An acidic surface wrapped around exposed hydrophobic side chains poses a double problem: a binder has to cover the nonpolar patches without stranding the nearby carboxylates away from water or a partner. The site studied here, on the gammaproteobacterial UPF0231 protein CRM76_17390, spread that mixture over strands, loops and helices.

Target sequence: MDYEFRHDIGGQVVAVFSMGHEAVGHWLNEEVKGDLTLVTEIEQAAAELKGSERQWQRVGHEYTLWLDSEEVMVRANQLALEGDELDEGMRYYDEESLALCGLEDFLQVLSRYRSFILRR

Starting minibinder, 64 residues: SLEEEKEKEREKIMKEYAEKKAILYKEAKELYKETGDELAAMKIYAIALSGLRDLRNEQLKKVN

Predicted structure:
């Protein structure tokens, strides 16, 4: 999983992730938006899950973050399994609508995101 | 030409990927319907899709 952080023209932090993990970047850009209080809440939730079978999730406006002691999933709220025989499996943008990564890798992303935001 | 054959192979790889992805998505919908657990079904889909994406990328590298 490769990624970088930068500032856009408006000075906002932008996270860019490699293919397969774009949704993590989208969640950072659309839901977190530099809110380090939210980052801290997530890090605390993850710490409480270690060594257990419990799960934790946070439903955002456009993305849902889900995690357990081992893995993290970011999902666009519009990517749904609900529904009858509507065959939406050919929707190309769902490549950027779903990401799965290891919990430790994700916590490193959050740590680096905090560090980038706190730089002058 | 050699380049035309490489392009045809890339198109085949992408087509097979799209077809298999559609199958995985349908299987995840069926699993959700059967279990009522959307997060578990979505996780299974994400794992399978990640593996399928890796296979596609490996196949594309071999075309070069």
């Amino acid at each position: 999983m490769d990624y970088e952080f930068r500032h856009d023209i408006g000075g906002q932090v932008v996270a860019v992730f490699s293919m397969g993990h774009e949704a993590v970047g989208h969640w950072l850009n659309e839901e977190v938006k530099g809110d380090l209080t939210l980052v801290t809440e997530i890090e605390q939730a993850a710490a409480e899950l270690k060594g257990s079978e419990r799960q934790w999730q946070r439903v955002g406006h456009e993305y849902t973050l889900w995690l357990d002691s081992e893995e993290v999933m970011v999902r666009a709220n519009q990517l749904a399994l609900e529904g009858d025989e509507l065959d939406e499996g050919m929707r190309y943008y769902d490549e950027e609508s779903l990401a799965l990564c290891g919990l430790e890798d994700f916590l490193q992303v959050l740590s680096r995101y905090r560090s980038f935001i706190l730089r002058r | 030409s050699l380049e035309e054959e490489k392009e045809k192979e890339r198109e085949k790889i992408m087509k097979e990927y799209a077809e298999k992805k559609a199958i995985l998505y349908k299987e995840a919908k069926e699993l959700y319907k059967e279990t009522g657990d959307e997060l578990a079904a979505m996780k299974i889909y994400a794992i399978a899709l990640s593996g399928l994406r890796d296979l596609r990328n490996e196949q594309l590298k071999k075309v070069n």

All structures and binding outcomes were computational estimates, and none was measured. Each mutant was made from, and compared with, the best design so far, called the template.

The first mutant carried A18W, Y45K and R56K. On binder helix 2, Y45 had hydrogen-bonded to target D94 and rested on L98, while R56 grazed target M19. A18, on helix 1, had no steady partner. With these changes, predicted binding weakened. No reliable pose emerged, so the loss could not be traced to a contact, and the starting design remained the template.

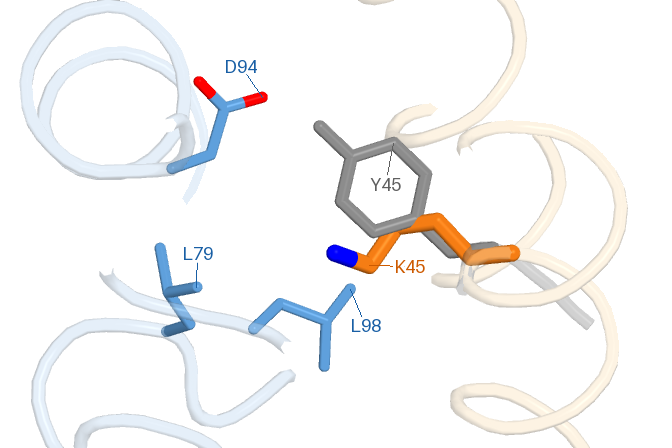
Y45K near target L79, D94 and L98, with the old side chain gray, the new one orange and target residues blue. Dashes in these pictures mark polar contacts in a single prediction; some don't hold up in repeat predictions, and the text doesn't count them.

E38H, L39W and A41E altered the start of helix 2, where E38 had leaned on target L81, L39 had covered target W66, and A41 had brushed L81. The computed verdict was unfavorable. The binder could not be placed with confidence, leaving crowding or an ill-placed carboxylate as guesses only.

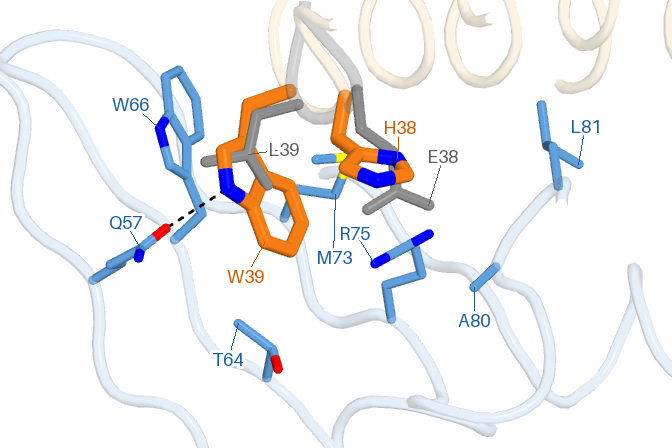
L39W and E38H beside target W66, M73, R75 and L81.

A18M, K29I and E38A replaced a free alanine and two side chains, one from each helix, that had flanked target L81. In silico, the set lowered affinity sharply and gave no dependable pose. Thinner cover over that loop leucine was a possible cause, though no change was isolated.

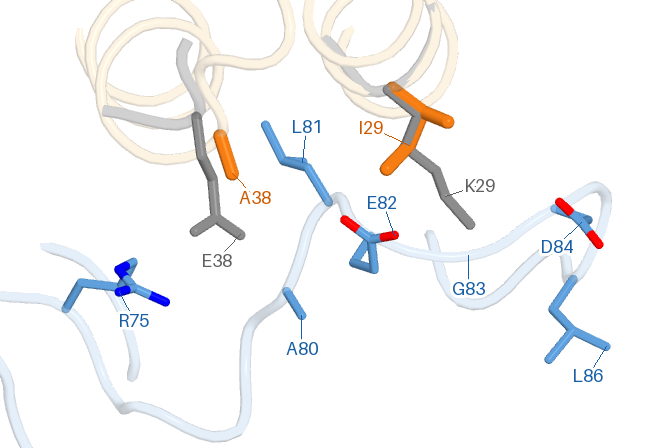
K29I and E38A, laid onto the template's pose, near target R75, L81 and E82.

K29M, E38Y and M42L changed the same two neighbors of target L81, along with binder M42, which had nestled among target M73, R75, L79, L81 and L98. When they were applied, predicted binding stayed about the same. L42 retained target M73, L79 and L81, M29 added target D84, and Y38 reached target R75 and the L79 backbone. These additions may have offset leucine's shorter reach. The template was kept.

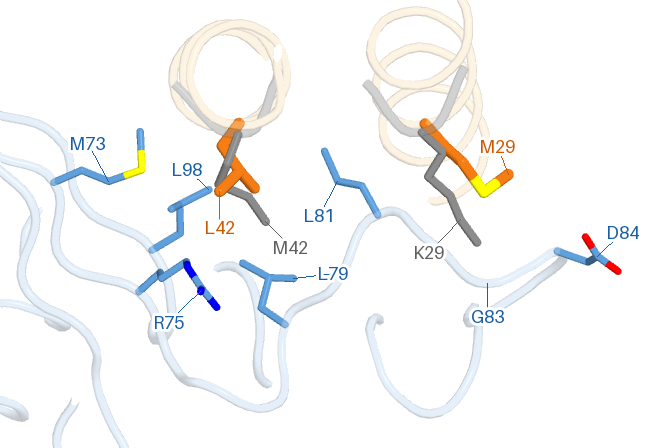
M42L and K29M among target M73, L79, L81 and D84.

M14E and L39K paired a helix 1 position that lacked steady contacts with the leucine on target W66. With both, predicted binding improved, and the mutant became the template. K39 still lay on W66, added target M73 and formed a salt bridge with target D68, which binder K43 gave up. Binder R53 also moved its bridge from target E95 to E22. Lysine probably suited this spot by offering a hydrocarbon stem to the ring and a charged tip to the acid. E14 found no steady partner, but its contribution could not be excluded.

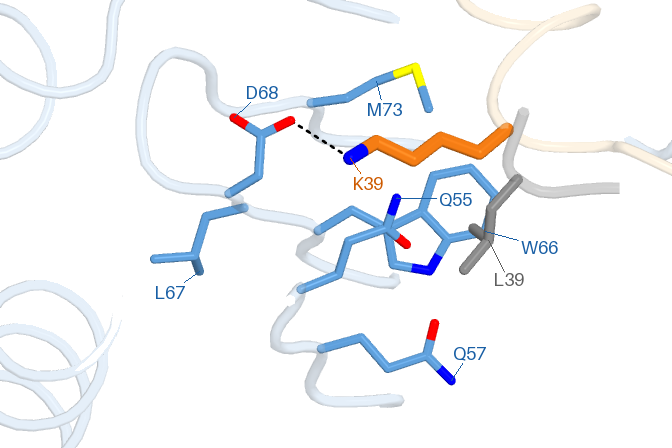
L39K beside target W66, D68 and M73.

K29L and E38K replaced neighbors of target L81, while R53E replaced the helix 2 arginine that had bridged target E22 and lain against M19 and E95. The computed call was strongly unfavorable. No trustworthy pose was found, but repulsion between the new glutamate and those target acids was a plausible contributor.

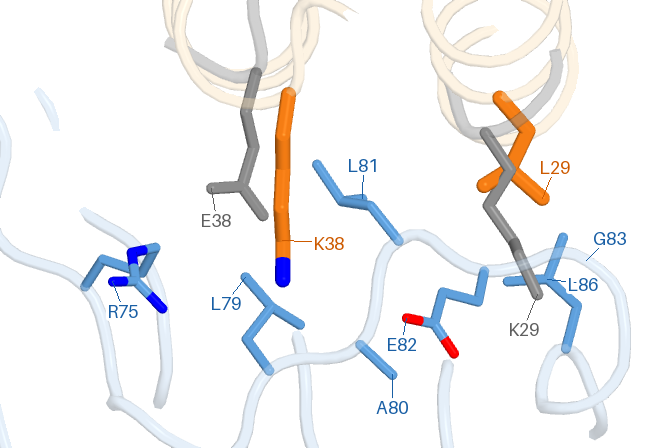
K29L and E38K near target R75, L81 and E82.

A28L, E38Y and M42F enlarged three side chains that had touched target L81, including the methionine seated against the target's strands. In silico, affinity fell steeply, and the complex had no settled geometry. Since E38Y had been tolerated in another combination, overfilling by L28 or the rigid F42 ring seemed the likelier cause.

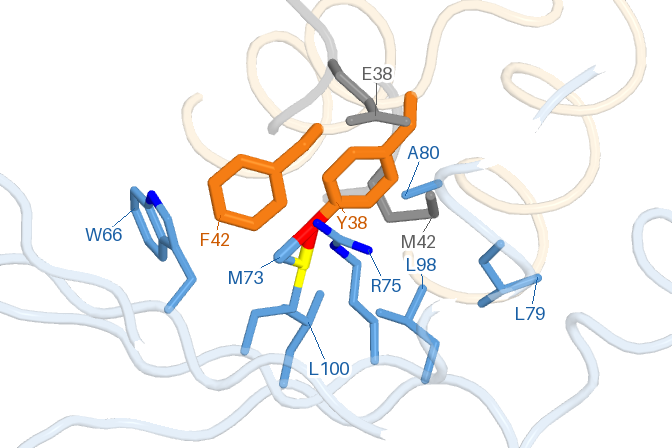
M42F and E38Y near target M73, R75, L79 and L98.

K21Q, M42V and Y45V replaced a helix 1 lysine paired with target E95, the central methionine, and the tyrosine bonded to target D94. Once they were applied, the modelled association became far weaker, with no credible pose. Valine is short and a poor helix former, and glutamine is uncharged, so packing and charge pairing may both have suffered.

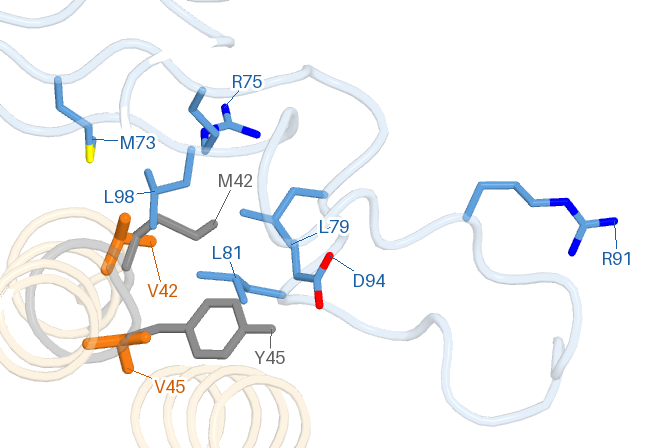
M42V and Y45V near target M73, L81, D94 and L98.

A28I, E38S and Y45K changed two contacts with target L81 and the tyrosine spanning target D94 and L98. With these, predicted binding held roughly steady, and the template stayed. K45 bridged D94 and still lay on L98, whereas I28 and S38 only skimmed L81. The binder shifted, and its Y25 left target L79, A80 and L81 for D94. Lysine could apparently cover both of tyrosine's roles at position 45, suggesting that the first mutant's loss depended on its other changes or its background.

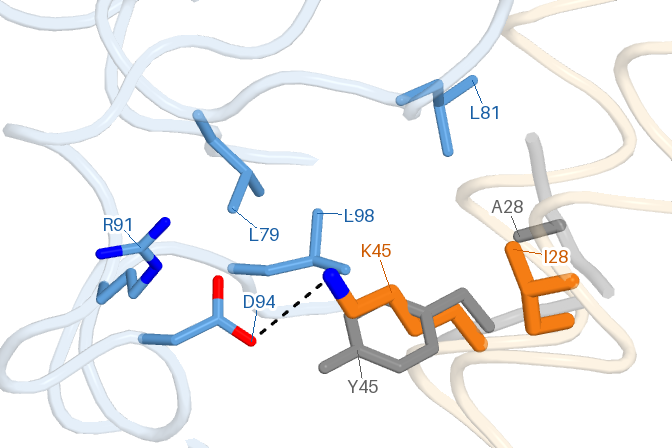
Y45K and A28I near target L81, D94 and L98.

Next came Y25R, R56L and N57Q. Y25, on helix 1, had lain on target L79 and L81 and bonded to the A80 backbone. R56 had no steady partner, and N57 had grazed target M19. The computed assessment was favorable, and all three entered the template. R25 formed a salt bridge with target D94, despite the like charge of target R91 nearby, and Q57 settled against M19. The ion pair and glutamine's extra length could both have helped, while L56 made no steady contact.

{FIG10 is placed with its own mutant}

Wait

I apologize for the slip: one mutant was skipped above, and it belongs before the Y25R, R56L and N57Q mutant, on the template that still carried Y25.

K21H, A46G and R53V replaced the binder's bridges to target E95 and E22 and the alanine on target L98. Predicted binding was far weaker, and no reliable pose remained. The loss of long cations, together with glycine's tendency to loosen a helix, offered a likely explanation. None of these changes was kept.

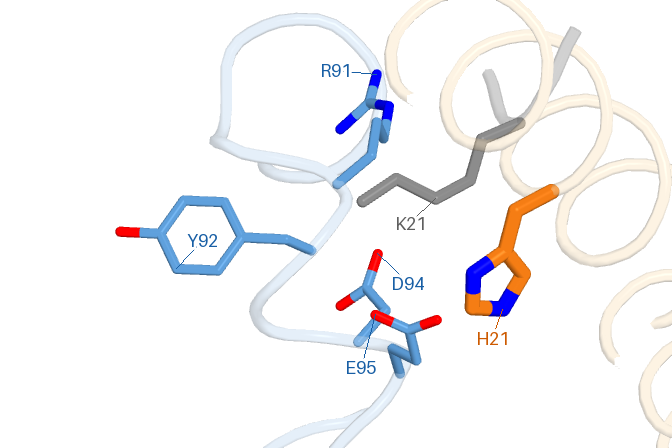
K21H near target R91, Y92, D94 and E95.

The Y25R, R56L and N57Q mutant followed that one and, as described, became the template for the work below.

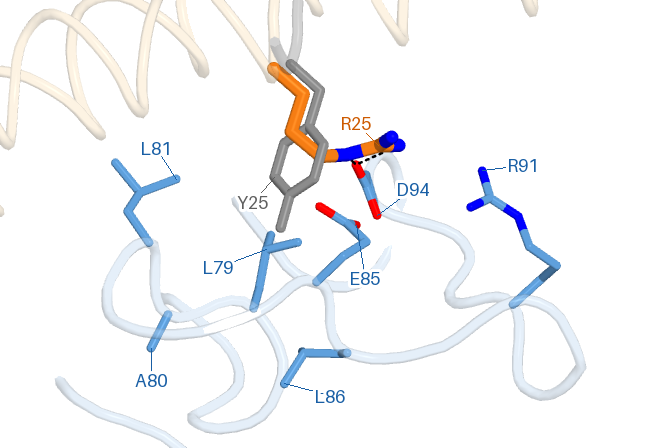
Y25R near target L81, E85, R91 and D94.

R25H and M42G replaced the arginine paired with target D94 and the methionine in the hydrophobic patch. When they were applied, predicted binding weakened greatly. H25 bonded to the target A80 backbone but made no salt bridge, and G42 scarcely reached target M73, L81 and L98. The vacated patch and the lost ion pair probably both mattered.

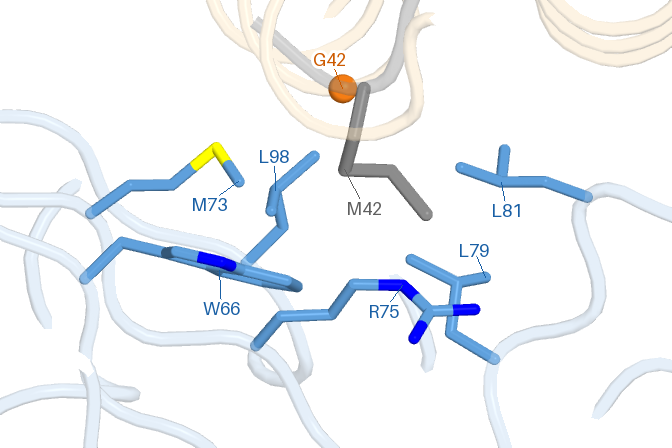
M42G among target M73, R75, L79, L81 and L98.

M42E, Y45F and L49F ran along helix 2, through the central methionine, the hydroxyl bonded to target D94, and a leucine lying on target D94 and E95. With them, modelled binding dropped sharply, and no clear pose survived. Burying a carboxylate among nonpolar groups was a likely penalty, although the phenylalanines could have added to it.

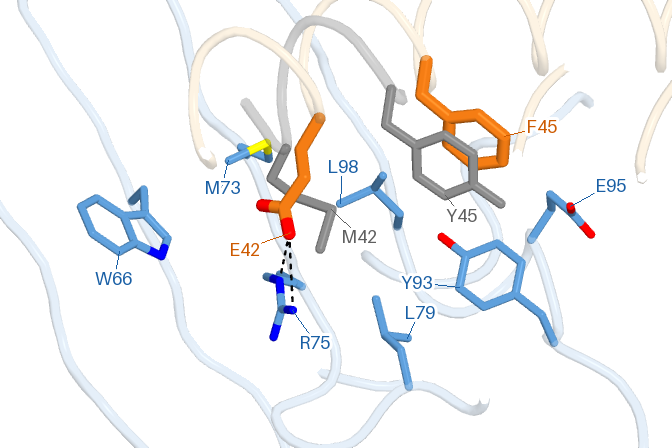
M42E and Y45F near target M73, R75, E95 and L98.

K29M, L49A and R53A altered contacts with target L81, with D94 and E95, and with M19, E22 and E95, respectively. The prediction was strongly unfavorable, without a usable pose. K29M had been tolerated earlier, so suspicion fell on the two truncations facing the target's acids.

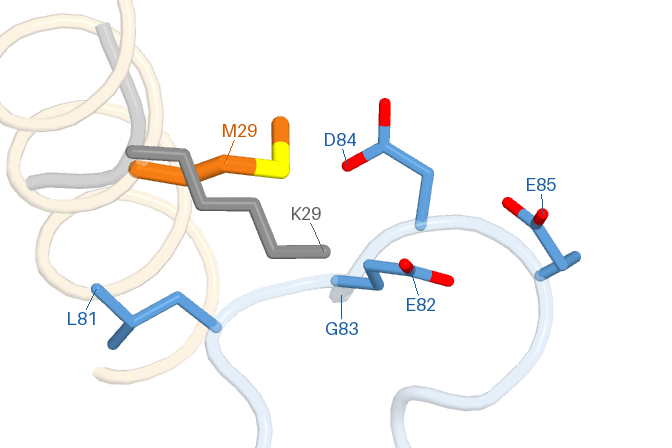
K29M beside target L81, E82 and D84.

A18M, Y32L and A41T changed an alanine without a partner, a helix 1 tyrosine on target L81 and E82, and an alanine grazing L81. In silico, affinity rose, and this mutant became the template. M18 lay against target R91 and Y92, while binder E14 and K21 gained bridges to target R91 and E85, respectively. L32 and T41 had no steady contacts. A broader hold by helix 1 probably outweighed the lost packing, though A18M had also appeared in a much poorer combination.

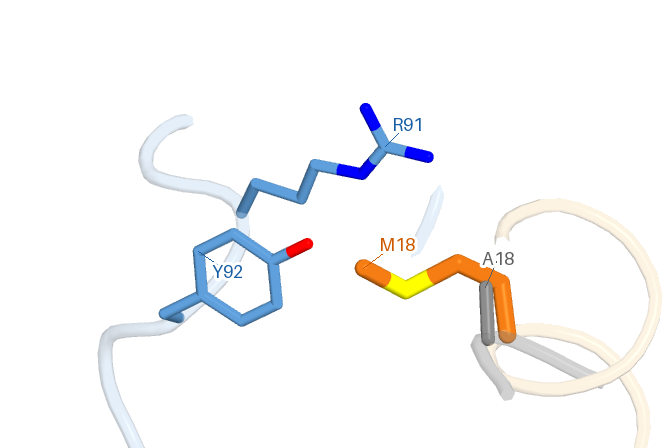
A18M beside target R91 and Y92.

E14N, M18Q and R25K replaced those two partners of target R91 and an arginine that by now bridged target E85 and D94 and bonded to the backbone of A80, L81 and E82. When they were applied, expected binding weakened. N14 and Q18 lost touch with the target, and K25 kept the bridges but not the backbone bonds. Releasing R91 and losing guanidinium's spread of hydrogen-bond donors were both plausible costs.

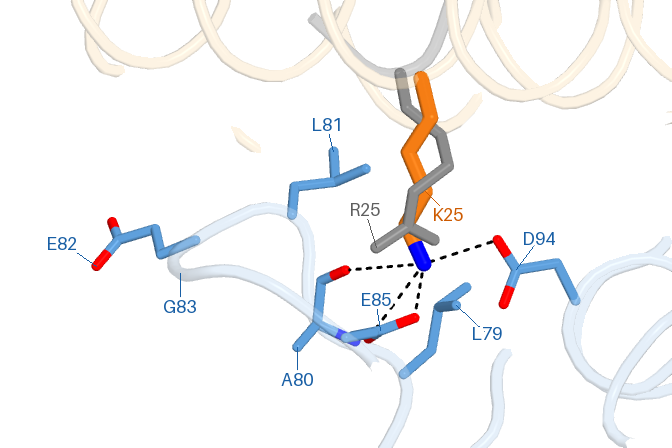
R25K near target A80, L81, E82, E85 and D94.

R25Y, T41V and L56R changed that same arginine, a threonine without steady contacts, and a leucine brushing target Y92. With these, predicted binding weakened greatly. Y25 held target L81 and the A80 backbone but bridged neither acid, and V41 met L81. Binder E14 and M18 lost target R91, and binder Y17 lost target Y92, suggesting that R25 had helped position helix 1.

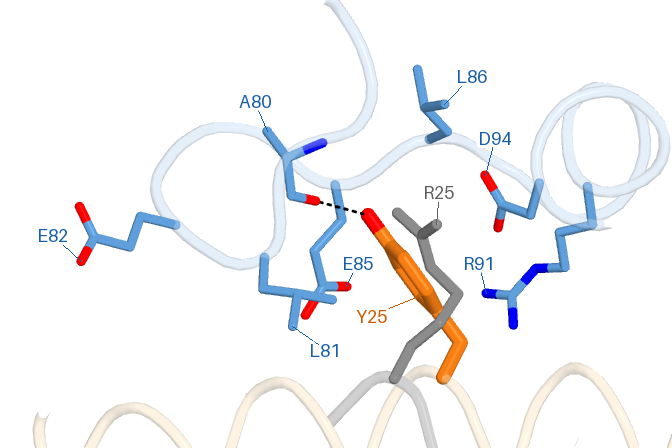
R25Y near target A80, L81, E85, R91 and D94.

The best design carried M14E, A18M, Y25R, Y32L, L39K, A41T, R56L and N57Q. It was predicted to bind far better than the start, with a confidently modelled interface.

Final sequence: SLEEEKEKEREKIEKEYMEKKAILRKEAKELLKETGDEKATMKIYAIALSGLRDLLQEQLKKVN

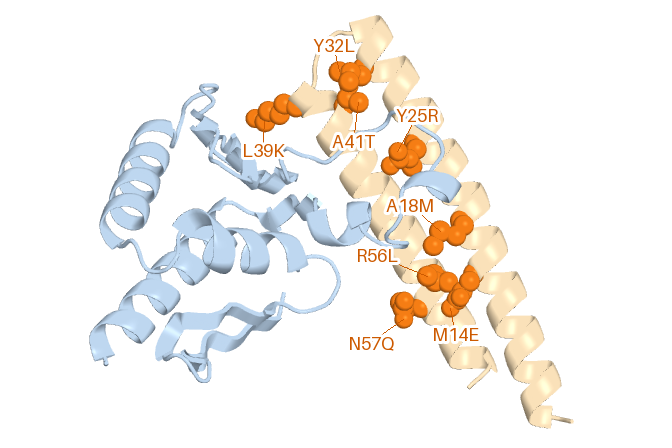
The final complex, with the target pale blue, the binder pale orange and side chains that differ from the start as orange spheres.

The predictions favored a flexible hydrophobic center surrounded by long cations. Binder position 42 was suited by methionine against target M73, R75 and L81, with leucine tolerated. Position 45 accepted tyrosine or lysine, each spanning target D94 and L98. Among the binder's cations, K21 met target E85 and E95, R25 met E85, D94 and the loop backbone, K39 met W66 and D68, and R53 met E22. Target R91 was instead matched by an acid at binder position 14 and methionine at 18. The predictions disfavored mutants with short, aromatic or acidic residues at 42, and those that gave up arginine at 25 or 53, although all of these preferences were inferred from changes made in combination.